# Minibinder changes at a tryptophan-bearing site on a Trichococcus protein

A helical tryptophan, with a second tryptophan right beside it, marks the binding site on the target, the Pathogenicity locus protein from Trichococcus (the sequence may be one domain of it). The binder is an 82-residue minibinder. All structures and binding effects described here come from computation rather than measurement.

Target: MNDLQKIPGVGPKMAADLQFLGINRIEDLRDKDPMELYERLCRMTGHRQDPCVLYVFRCAVYYATEKNPEPDKLKWWNWKTEAEPVLSCQKKGDDGNPKKG

Starting binder: SLRERRYIRRIERLLARLIRALEKLGKDTKVVRENSGHYVNHLKGRGYSLEDGVKLLEAAIAKVEADPNVKVDDIMEIIFPF

The predicted pose of the binder on its target:
């Protein structure tokens, strides 16, 4: 039984990605930052991953952390908006800002 | 390429068919519509062919047409492989 595939949105390819990142058990996710995991995967594979991978990582960390998880938060498509309640700093947080040029 | 463009057009048509089939059953299609715009990029980013996407969409449509109690969340899981 592949323990990682119990995580919502984690199929065989995603389980392999997690193992590649050093995540071998669900509890390994509890101290992880989903964005850090996403950026590491992008660096290790040499290309930008699909954004839905980040949503699955957010869901996975929630699943691994929350004692009584809410059913709606176990759906990766709910993590592109609901996982970021304080998104105002992200609107400009990465800017070295090409938009000024 | 012309072949890639044909597959993309077929995917767009199948997504529209899937949405209409769900709407005929009275299902809330918001989550499918909001995520369908990047569907081709999802397939490519996760290492799936466009042909894989066509097959998944056809399977989803068949499930919706065969089962009026289908859940939209199950359709999302079928069409977005990881």
């Amino acid at each position: 039984m592949n323990d990682l595939q119990k995580i919502p949105g984690v199929g065989p390819k995603m389980a392999a990605d997690l193992q590649f990142l050093g995540i071998n058990r669900i509890e390994d996710l509890r101290d992880k930052d989903p964005m850090e995991l996403y950026e590491r995967l992008c660096r290790m594979t040499g290309h930008r991953q699909d954004p839905c991978v980040l949503y699955v990582f957010r869901c996975a960390v929630y699943y691994a952390t929350e004692k009584n998880p809410e059913p709606d938060k176990l759906k990766w498509w709910n993590w592109k908006t609901e996982a970021e309640p304080v998104l105002s700093c992200q609107k400009k947080g990465d800017d070295g800002n090409p938009k000024k040029g | 390429s012309l072949r890639e463009r044909r597959y993309i057009r077929r995917i767009e048509r199948l997504l529209a068919r899937l949405i209409r089939a769900l709407e005929k059953l009275g299902k809330d299609t918001k989550v499918v519509r909001e995520n369908s715009g990047h569907y081709v990029n999802h397939l490519k980013g996760r290492g799936y062919s466009l042909e894989d996407g066509v097959k998944l969409l056809e399977a989803a449509i068949a499930k919706v047409e065969a089962d009026p109690n289908v859940k939209v969340d199950d359709i999302m899981e079928i069409i977005f492989p990881f």

In the starting complex, the binder's C-terminal Phe82 rests against the target's Trp76, Met14, Cys52 and Val56. The binder's Val31, Asp73, Met76 and Glu77 gather around the target's Trp77. Salt bridges join binder Arg46 to target Asp17 and binder Asp73 to target Lys75. Every change below is made in the binder, on the best design so far.

## 1. Arg46 to Met

If the binder is given Arg46 to Met, it is predicted to bind the target far worse. In helix 3, arginine pairs with the target's Asp17 and touches Val53. Methionine lies against target Lys13, Met14 and Val53 but has no charge to offer Asp17, and the binder's His38 and Tyr48 also lose contacts. Nonpolar packing appears to be a poor substitute for the salt bridge.

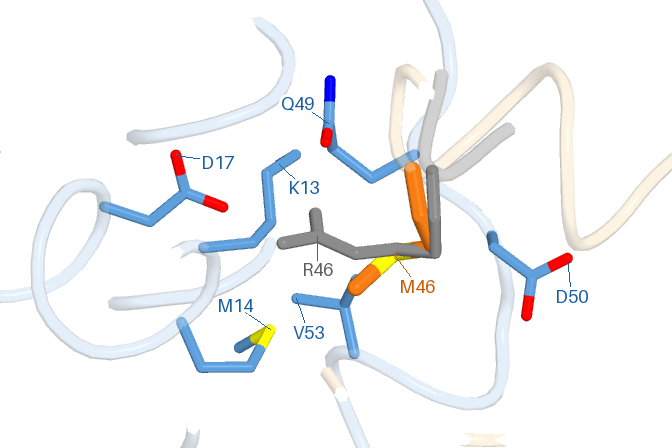
Arg46 to Met near target Lys13, Met14, Asp17 and Val53, with the old side chain gray, the new one orange and target residues blue. Throughout, dashed lines are the polar contacts of just the one model drawn; the discussion ignores those that don't recur across predictions.

## 2. Glu77 to Asn and Phe82 to Tyr

With Glu77 to Asn and Phe82 to Tyr, predicted binding is much looser. Glutamate in helix 5 leans on the target's Trp77, which the shorter asparagine only grazes. Tyrosine keeps most of the terminal packing and adds a backbone hydrogen bond to target Lys13, but it leaves Cys52, as does the binder's His38. Either change could be responsible.

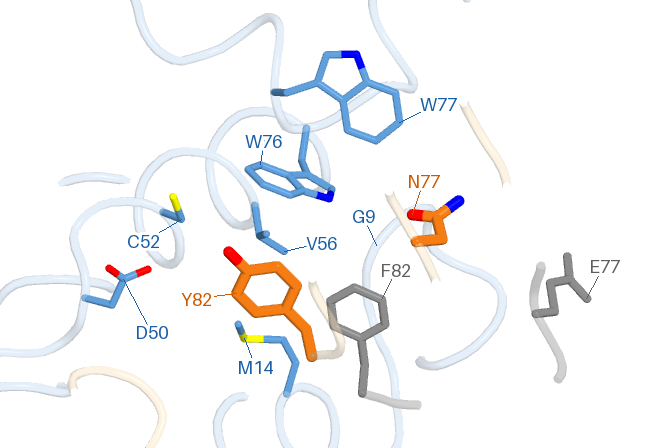
Phe82 to Tyr and Glu77 to Asn, with target Met14, Cys52, Val56, Trp76 and Trp77.

## 3. His42 to Met and Phe82 to Val

Combining His42 to Met with Phe82 to Val disfavors binding in the model. Methionine in helix 3 stays against the target's Asp50, hydrogen bonding through the backbone. Valine retains target Val56 and Trp76 but loses Met14 and Cys52, and the binder's His38 and Met76 shed contacts too. Valine may be too small, although its effect is not isolated.

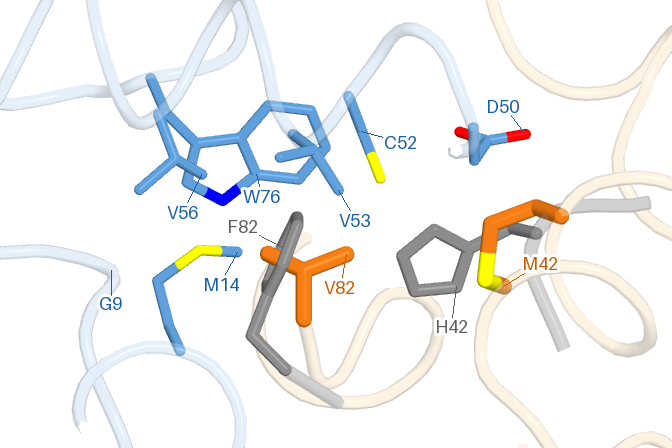
Phe82 to Val and His42 to Met, with target Met14, Asp50, Cys52, Val56 and Trp76.

## 4. Glu34 to Gln and Phe82 to Met

Given Glu34 to Gln and Phe82 to Met, the binder is predicted to bind worse. Glutamate in helix 2 only brushes the target's Lys80, and neutral glutamine makes no lasting contact. Methionine preserves the partners of Phe82 and adds target Gly9, while binder His38 leaves target Cys52. These small differences do not clearly explain the decline.

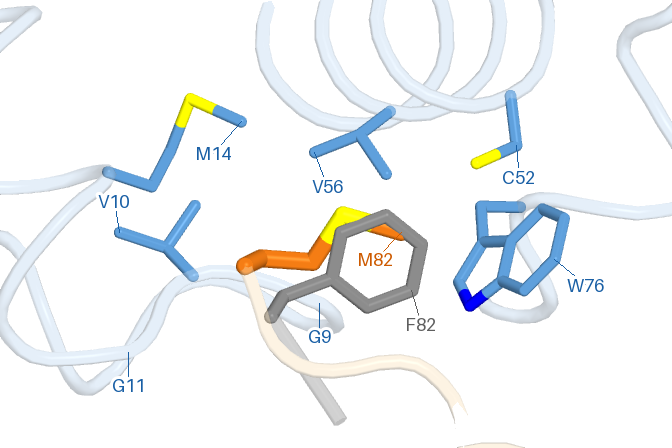
Phe82 to Met, with target Gly9, Met14, Cys52, Val56 and Trp76.

## 5. Met76 to Arg and Phe82 to Met

The mutant with Met76 to Arg and Phe82 to Met is predicted to bind much more loosely, and it cannot be placed reliably on the target. The binder's Met76, in helix 5, normally touches both target tryptophans. Because Phe82 to Met still allows a defined complex in mutant 4, suspicion falls on putting a charge in this nonpolar contact.

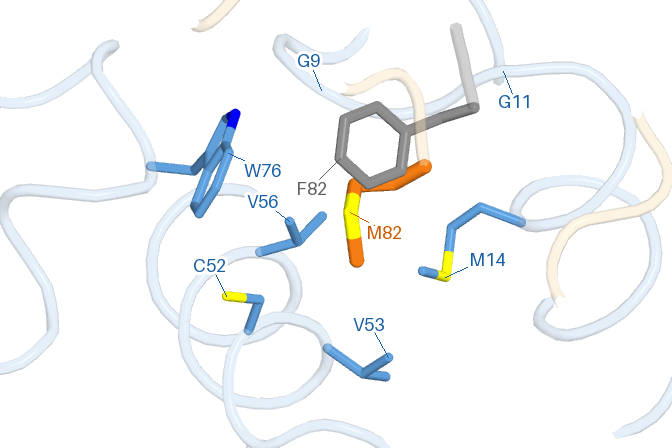
Phe82 to Met, with target Met14, Cys52, Val53, Val56 and Trp76.

## 6. Val31 to Ile and Phe82 to Leu

Together, Val31 to Ile and Phe82 to Leu strongly disfavor predicted binding. Valine in helix 2 touches the target's Trp77. Both replacements remain hydrophobic, so shape may matter, but the complex is too uncertain to show what happens.

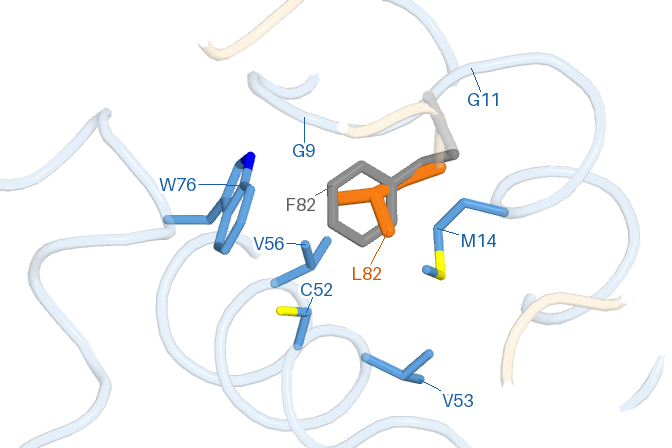
Phe82 to Leu, with target Met14, Cys52, Val56 and Trp76.

## 7. His38 to Arg and Arg46 to His

If the binder receives His38 to Arg and Arg46 to His, it is expected to bind far worse. No dependable binding mode emerges. The loop residue His38 originally touches the target's Cys52. Histidine at 46 is shorter than arginine and mostly neutral, so it probably pairs poorly with target Asp17, though both changes may contribute.

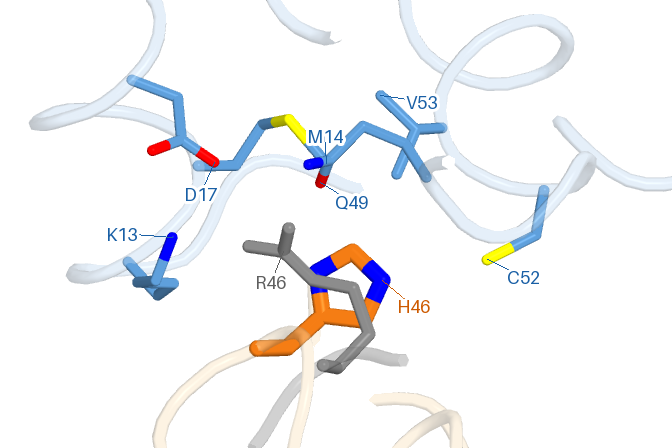
Arg46 to His, with target Lys13, Met14, Asp17 and Val53.

## 8. Pro81 to Leu

With Pro81 to Leu, computed binding is looser. Neither residue holds a steady contact with the target from this loop position, so contacts do not explain the result. Proline restricts the backbone and may help position the neighboring Phe82.

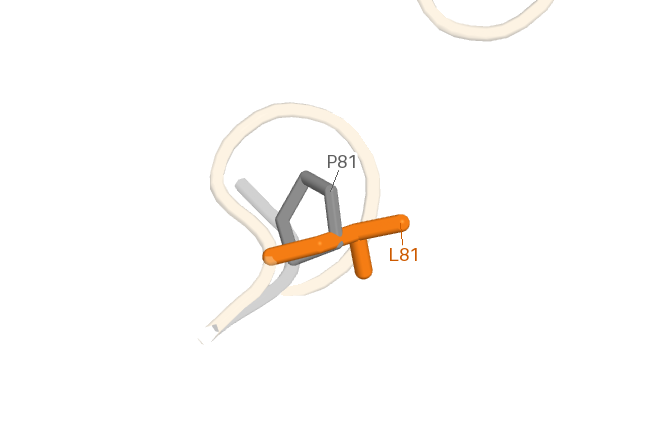
Pro81 to Leu, with no target residue close enough to be drawn.

## 9. Asp73 to Val

Asp73 to Val disfavors binding in the prediction. Aspartate in helix 5 touches the target's Lys75 and Trp77 and forms a salt bridge with the lysine. Valine keeps only Trp77, and the binder's Glu77 slips off that ring. This single change suggests that the negative charge is useful opposite Lys75.

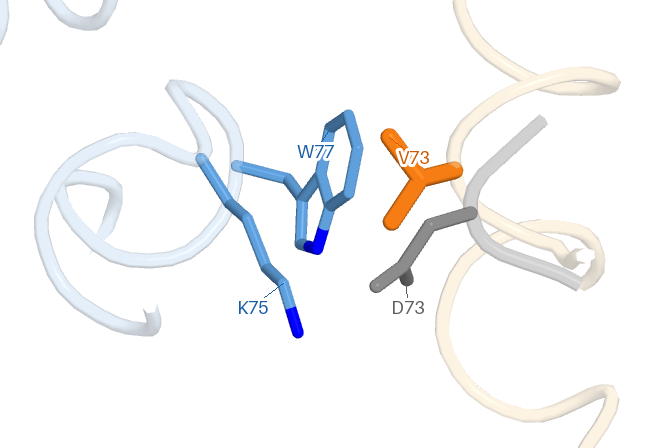
Asp73 to Val, with target Lys75 and Trp77.

## 10. Arg46 to Lys and Phe80 to Leu

Given Arg46 to Lys and Phe80 to Leu, the binder is predicted to bind far worse, and its placement becomes uncertain. Lysine retains the charge but lacks arginine's reach and forked hydrogen-bonding tip. Leucine removes a loop ring that rests on the target's Trp76. The two effects cannot be separated.

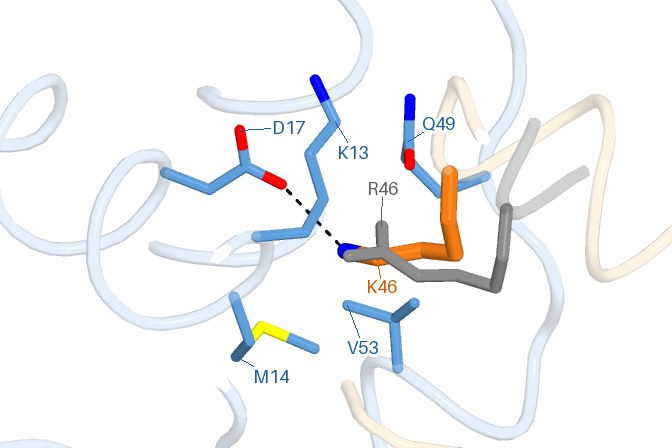
Arg46 to Lys, with target Lys13, Met14, Asp17 and Gln49.

## 11. Asp73 to Lys and Phe80 to Val

With Asp73 to Lys and Phe80 to Val, much looser binding is expected. The model settles on no trustworthy arrangement. A positive charge would plausibly repel the target's Lys75, and valine offers its Trp76 less surface than phenylalanine does.

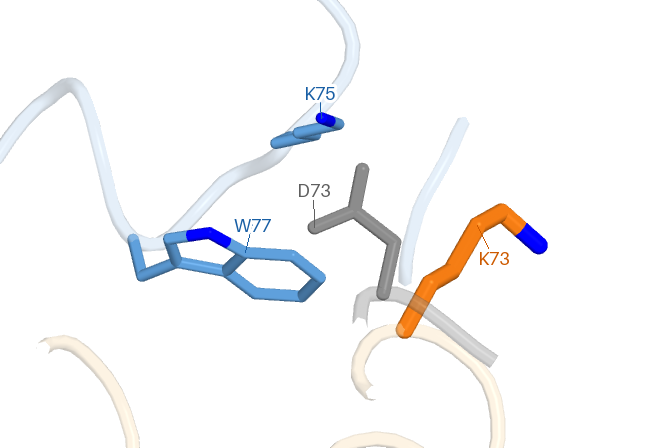
Asp73 to Lys, with target Lys75 and Trp77.

## 12. His42 to Tyr

His42 to Tyr strongly favors predicted binding, and this mutant becomes the best design so far. Tyrosine gives up histidine's hydrogen bond to the target's Asp50 but lies across both Asp50 and Cys52. Binder Asn35 now reaches target Trp76, and the backbone of binder Gly45 hydrogen bonds to target Gln49, while binder Arg46 leaves target Val53. The larger ring seems to seat helix 3 better.

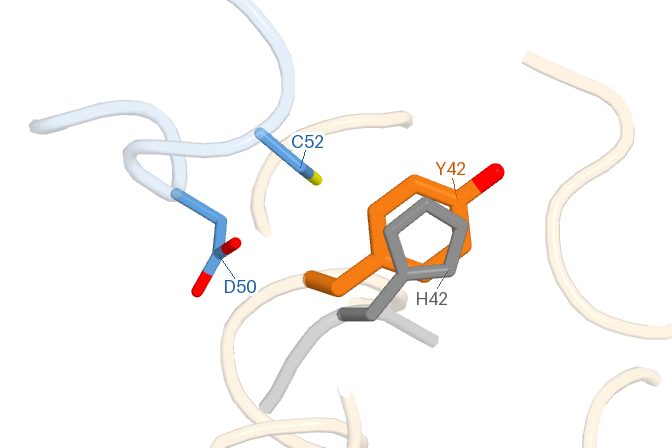
His42 to Tyr, with target Asp50 and Cys52.

## 13. Arg46 to Met, alongside Tyr42

If the Tyr42 design is given Arg46 to Met, it is expected to bind far worse. Here arginine engages both Asp17 and Gln49 of the target. Methionine trades these for packing on Lys13 and Met14 and a backbone hydrogen bond to Lys13. The binder's Gly45 also releases target Gln49, and its Phe82 gains backbone bonds but leaves target Val53. As in mutant 1, the new contacts apparently cannot replace arginine's polar ones.

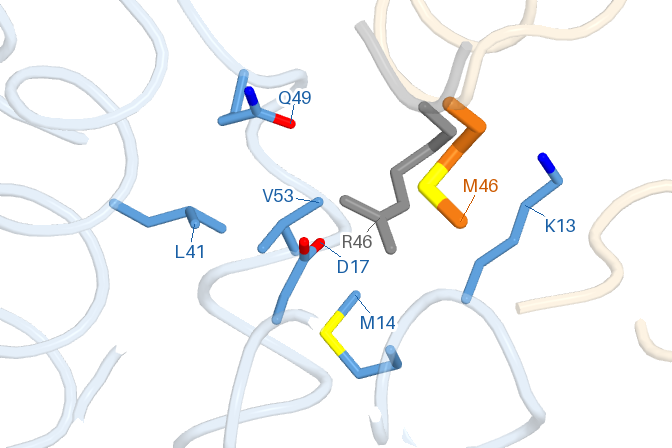
Arg46 to Met, with target Lys13, Met14, Asp17 and Gln49.

## 14. Pro81 to Leu, alongside Tyr42

With Pro81 to Leu, the Tyr42 design is predicted to bind much more loosely. Proline only skims the target's Gly11, and leucine finds no stable partner. The binder's Phe82 loses target Val53, again consistent with proline shaping the tail, although the contacts explain little of so large a drop.

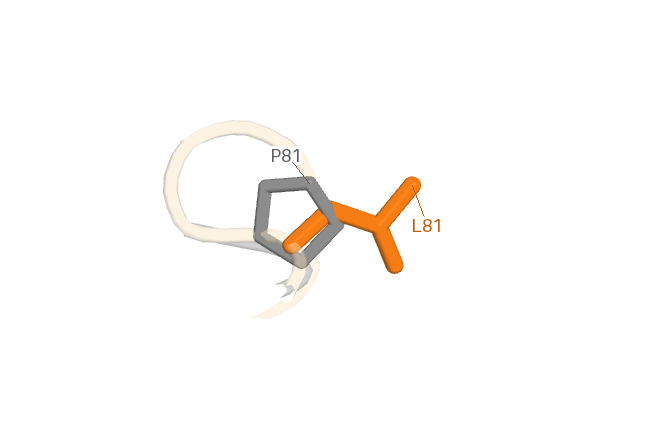
Pro81 to Leu, with the old binder laid onto the new pose and no target residue near enough to be drawn.

## 15. Asn35 to Leu and Arg46 to Met

Pairing Asn35 to Leu with Arg46 to Met strongly disfavors computed binding. Leucine in helix 2 extends asparagine's contact with the target's Trp76 to Tyr55 and Trp77. Methionine again turns to target Lys13, and the links to Asp17 and Gln49 disappear. Arg46 to Met alone causes a large loss in mutant 13, so leucine fails to rescue it but is not shown to be harmful.

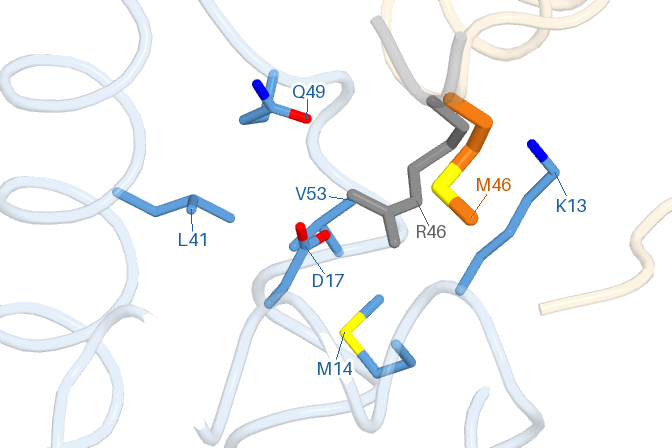
Arg46 to Met, with target Lys13, Asp17 and Gln49.

## 16. Val31 to Tyr and Phe80 to His

Given Val31 to Tyr and Phe80 to His, the binder is predicted to bind better, and both changes join Tyr42 in the best design so far. Valine touches only the target's Trp77, whereas tyrosine spans Tyr55, Trp76 and Trp77. Histidine stays on Trp76 but gives up the Cys52 contact that Phe80 has in the Tyr42 design. Binder Phe82 gains target Gly9, and binder Asn35 leaves target Trp76. Broader aromatic packing is a plausible cause, but neither change is tested alone.

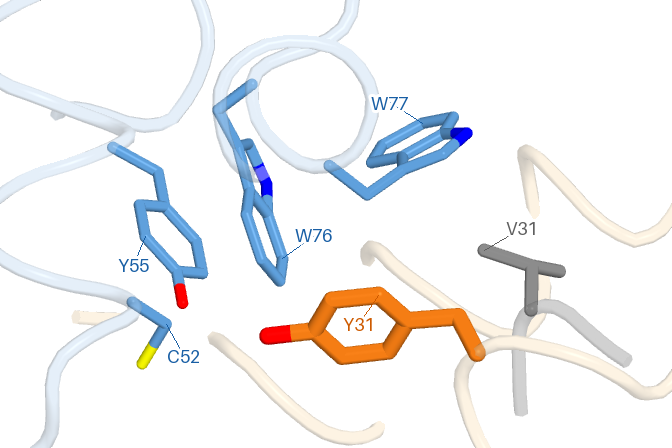
Val31 to Tyr, with target Tyr55, Trp76 and Trp77.

## 17. Tyr42 to Phe and Arg46 to Asp

With Tyr42 to Phe and Arg46 to Asp, predicted binding is much looser and the complex is poorly defined. Phenylalanine removes the hydroxyl from the ring that covers the target's Asp50 and Cys52. Aspartate places a negative charge opposite target Asp17, so repulsion is a reasonable inference, and the value of the hydroxyl remains unknown.

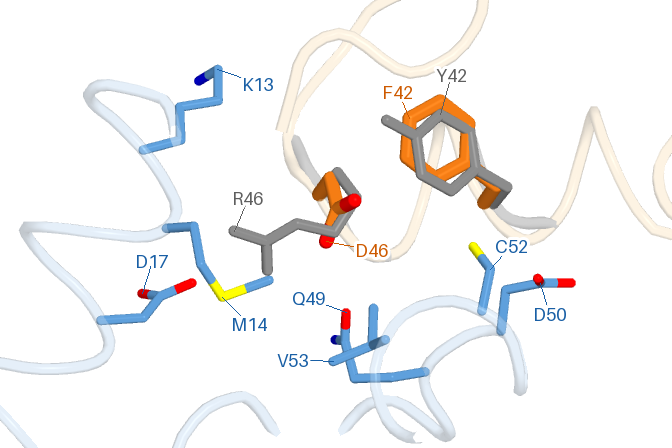
Arg46 to Asp and Tyr42 to Phe, laid onto the earlier design's pose, with target Asp17, Gln49, Asp50 and Cys52.

## 18. Tyr31 to Arg and Asp73 to Asn

Tyr31 to Arg with Asp73 to Asn strongly disfavors modelled binding and leaves no convincing placement. Arginine replaces the ring that meets the target's aromatic cluster, and neutral asparagine cannot form the salt bridge with target Lys75. Either loss could matter.

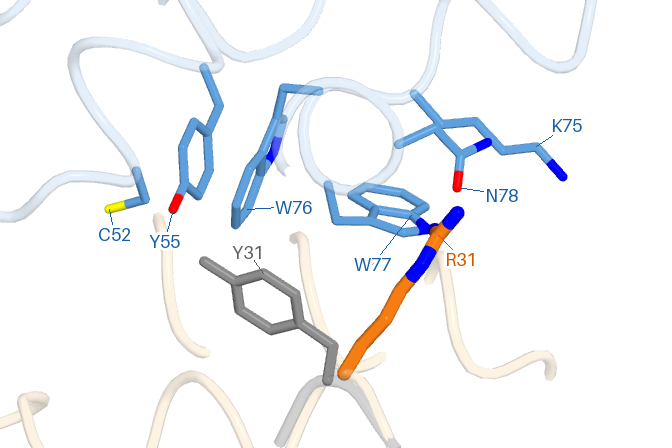
Tyr31 to Arg, laid onto the earlier design's pose, with target Tyr55, Trp76 and Trp77.

## The resulting design

The best design overall is mutant 16, which carries Val31 to Tyr, His42 to Tyr and Phe80 to His. It is predicted to bind far better than the starting binder, with a confidently modelled interface.

Final binder: SLRERRYIRRIERLLARLIRALEKLGKDTKYVRENSGHYVNYLKGRGYSLEDGVKLLEAAIAKVEADPNVKVDDIMEIIHPF

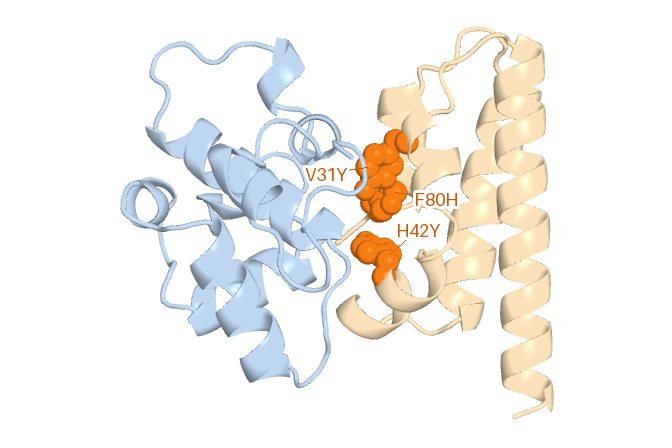
The whole final complex, with the target pale blue, the binder pale orange and the side chains that differ from the start as orange spheres.

## What the target wants from a binder

The predictions favor broad rings against the target's hydrophobic surface. The clearest gain comes from binder Tyr42, over target Asp50 and Cys52. Around the target's tryptophans, the favored design has Tyr31, Met76 and His80, though their separate contributions are unresolved. Its terminal Phe82 reaches target Gly9, Met14, Cys52, Val53, Val56 and Trp76. Every replacement of Phe82 fares worse, but always in company with another change.

The predictions also favor complementary charges: binder Arg46 for target Asp17, and binder Asp73 for target Lys75. In the final model, binder Glu34 also pairs with target Lys80, and the binder's His38, Asn41 and Gly45 hydrogen bond to the target loop from Arg48 to Asp50.

On this computed evidence, a design should avoid trading the charges at 46 and 73 for nonpolar packing, and probably avoid reversing them or putting arginine at 31 or 76. It should also retain Pro81, which appears to matter despite hardly touching the target.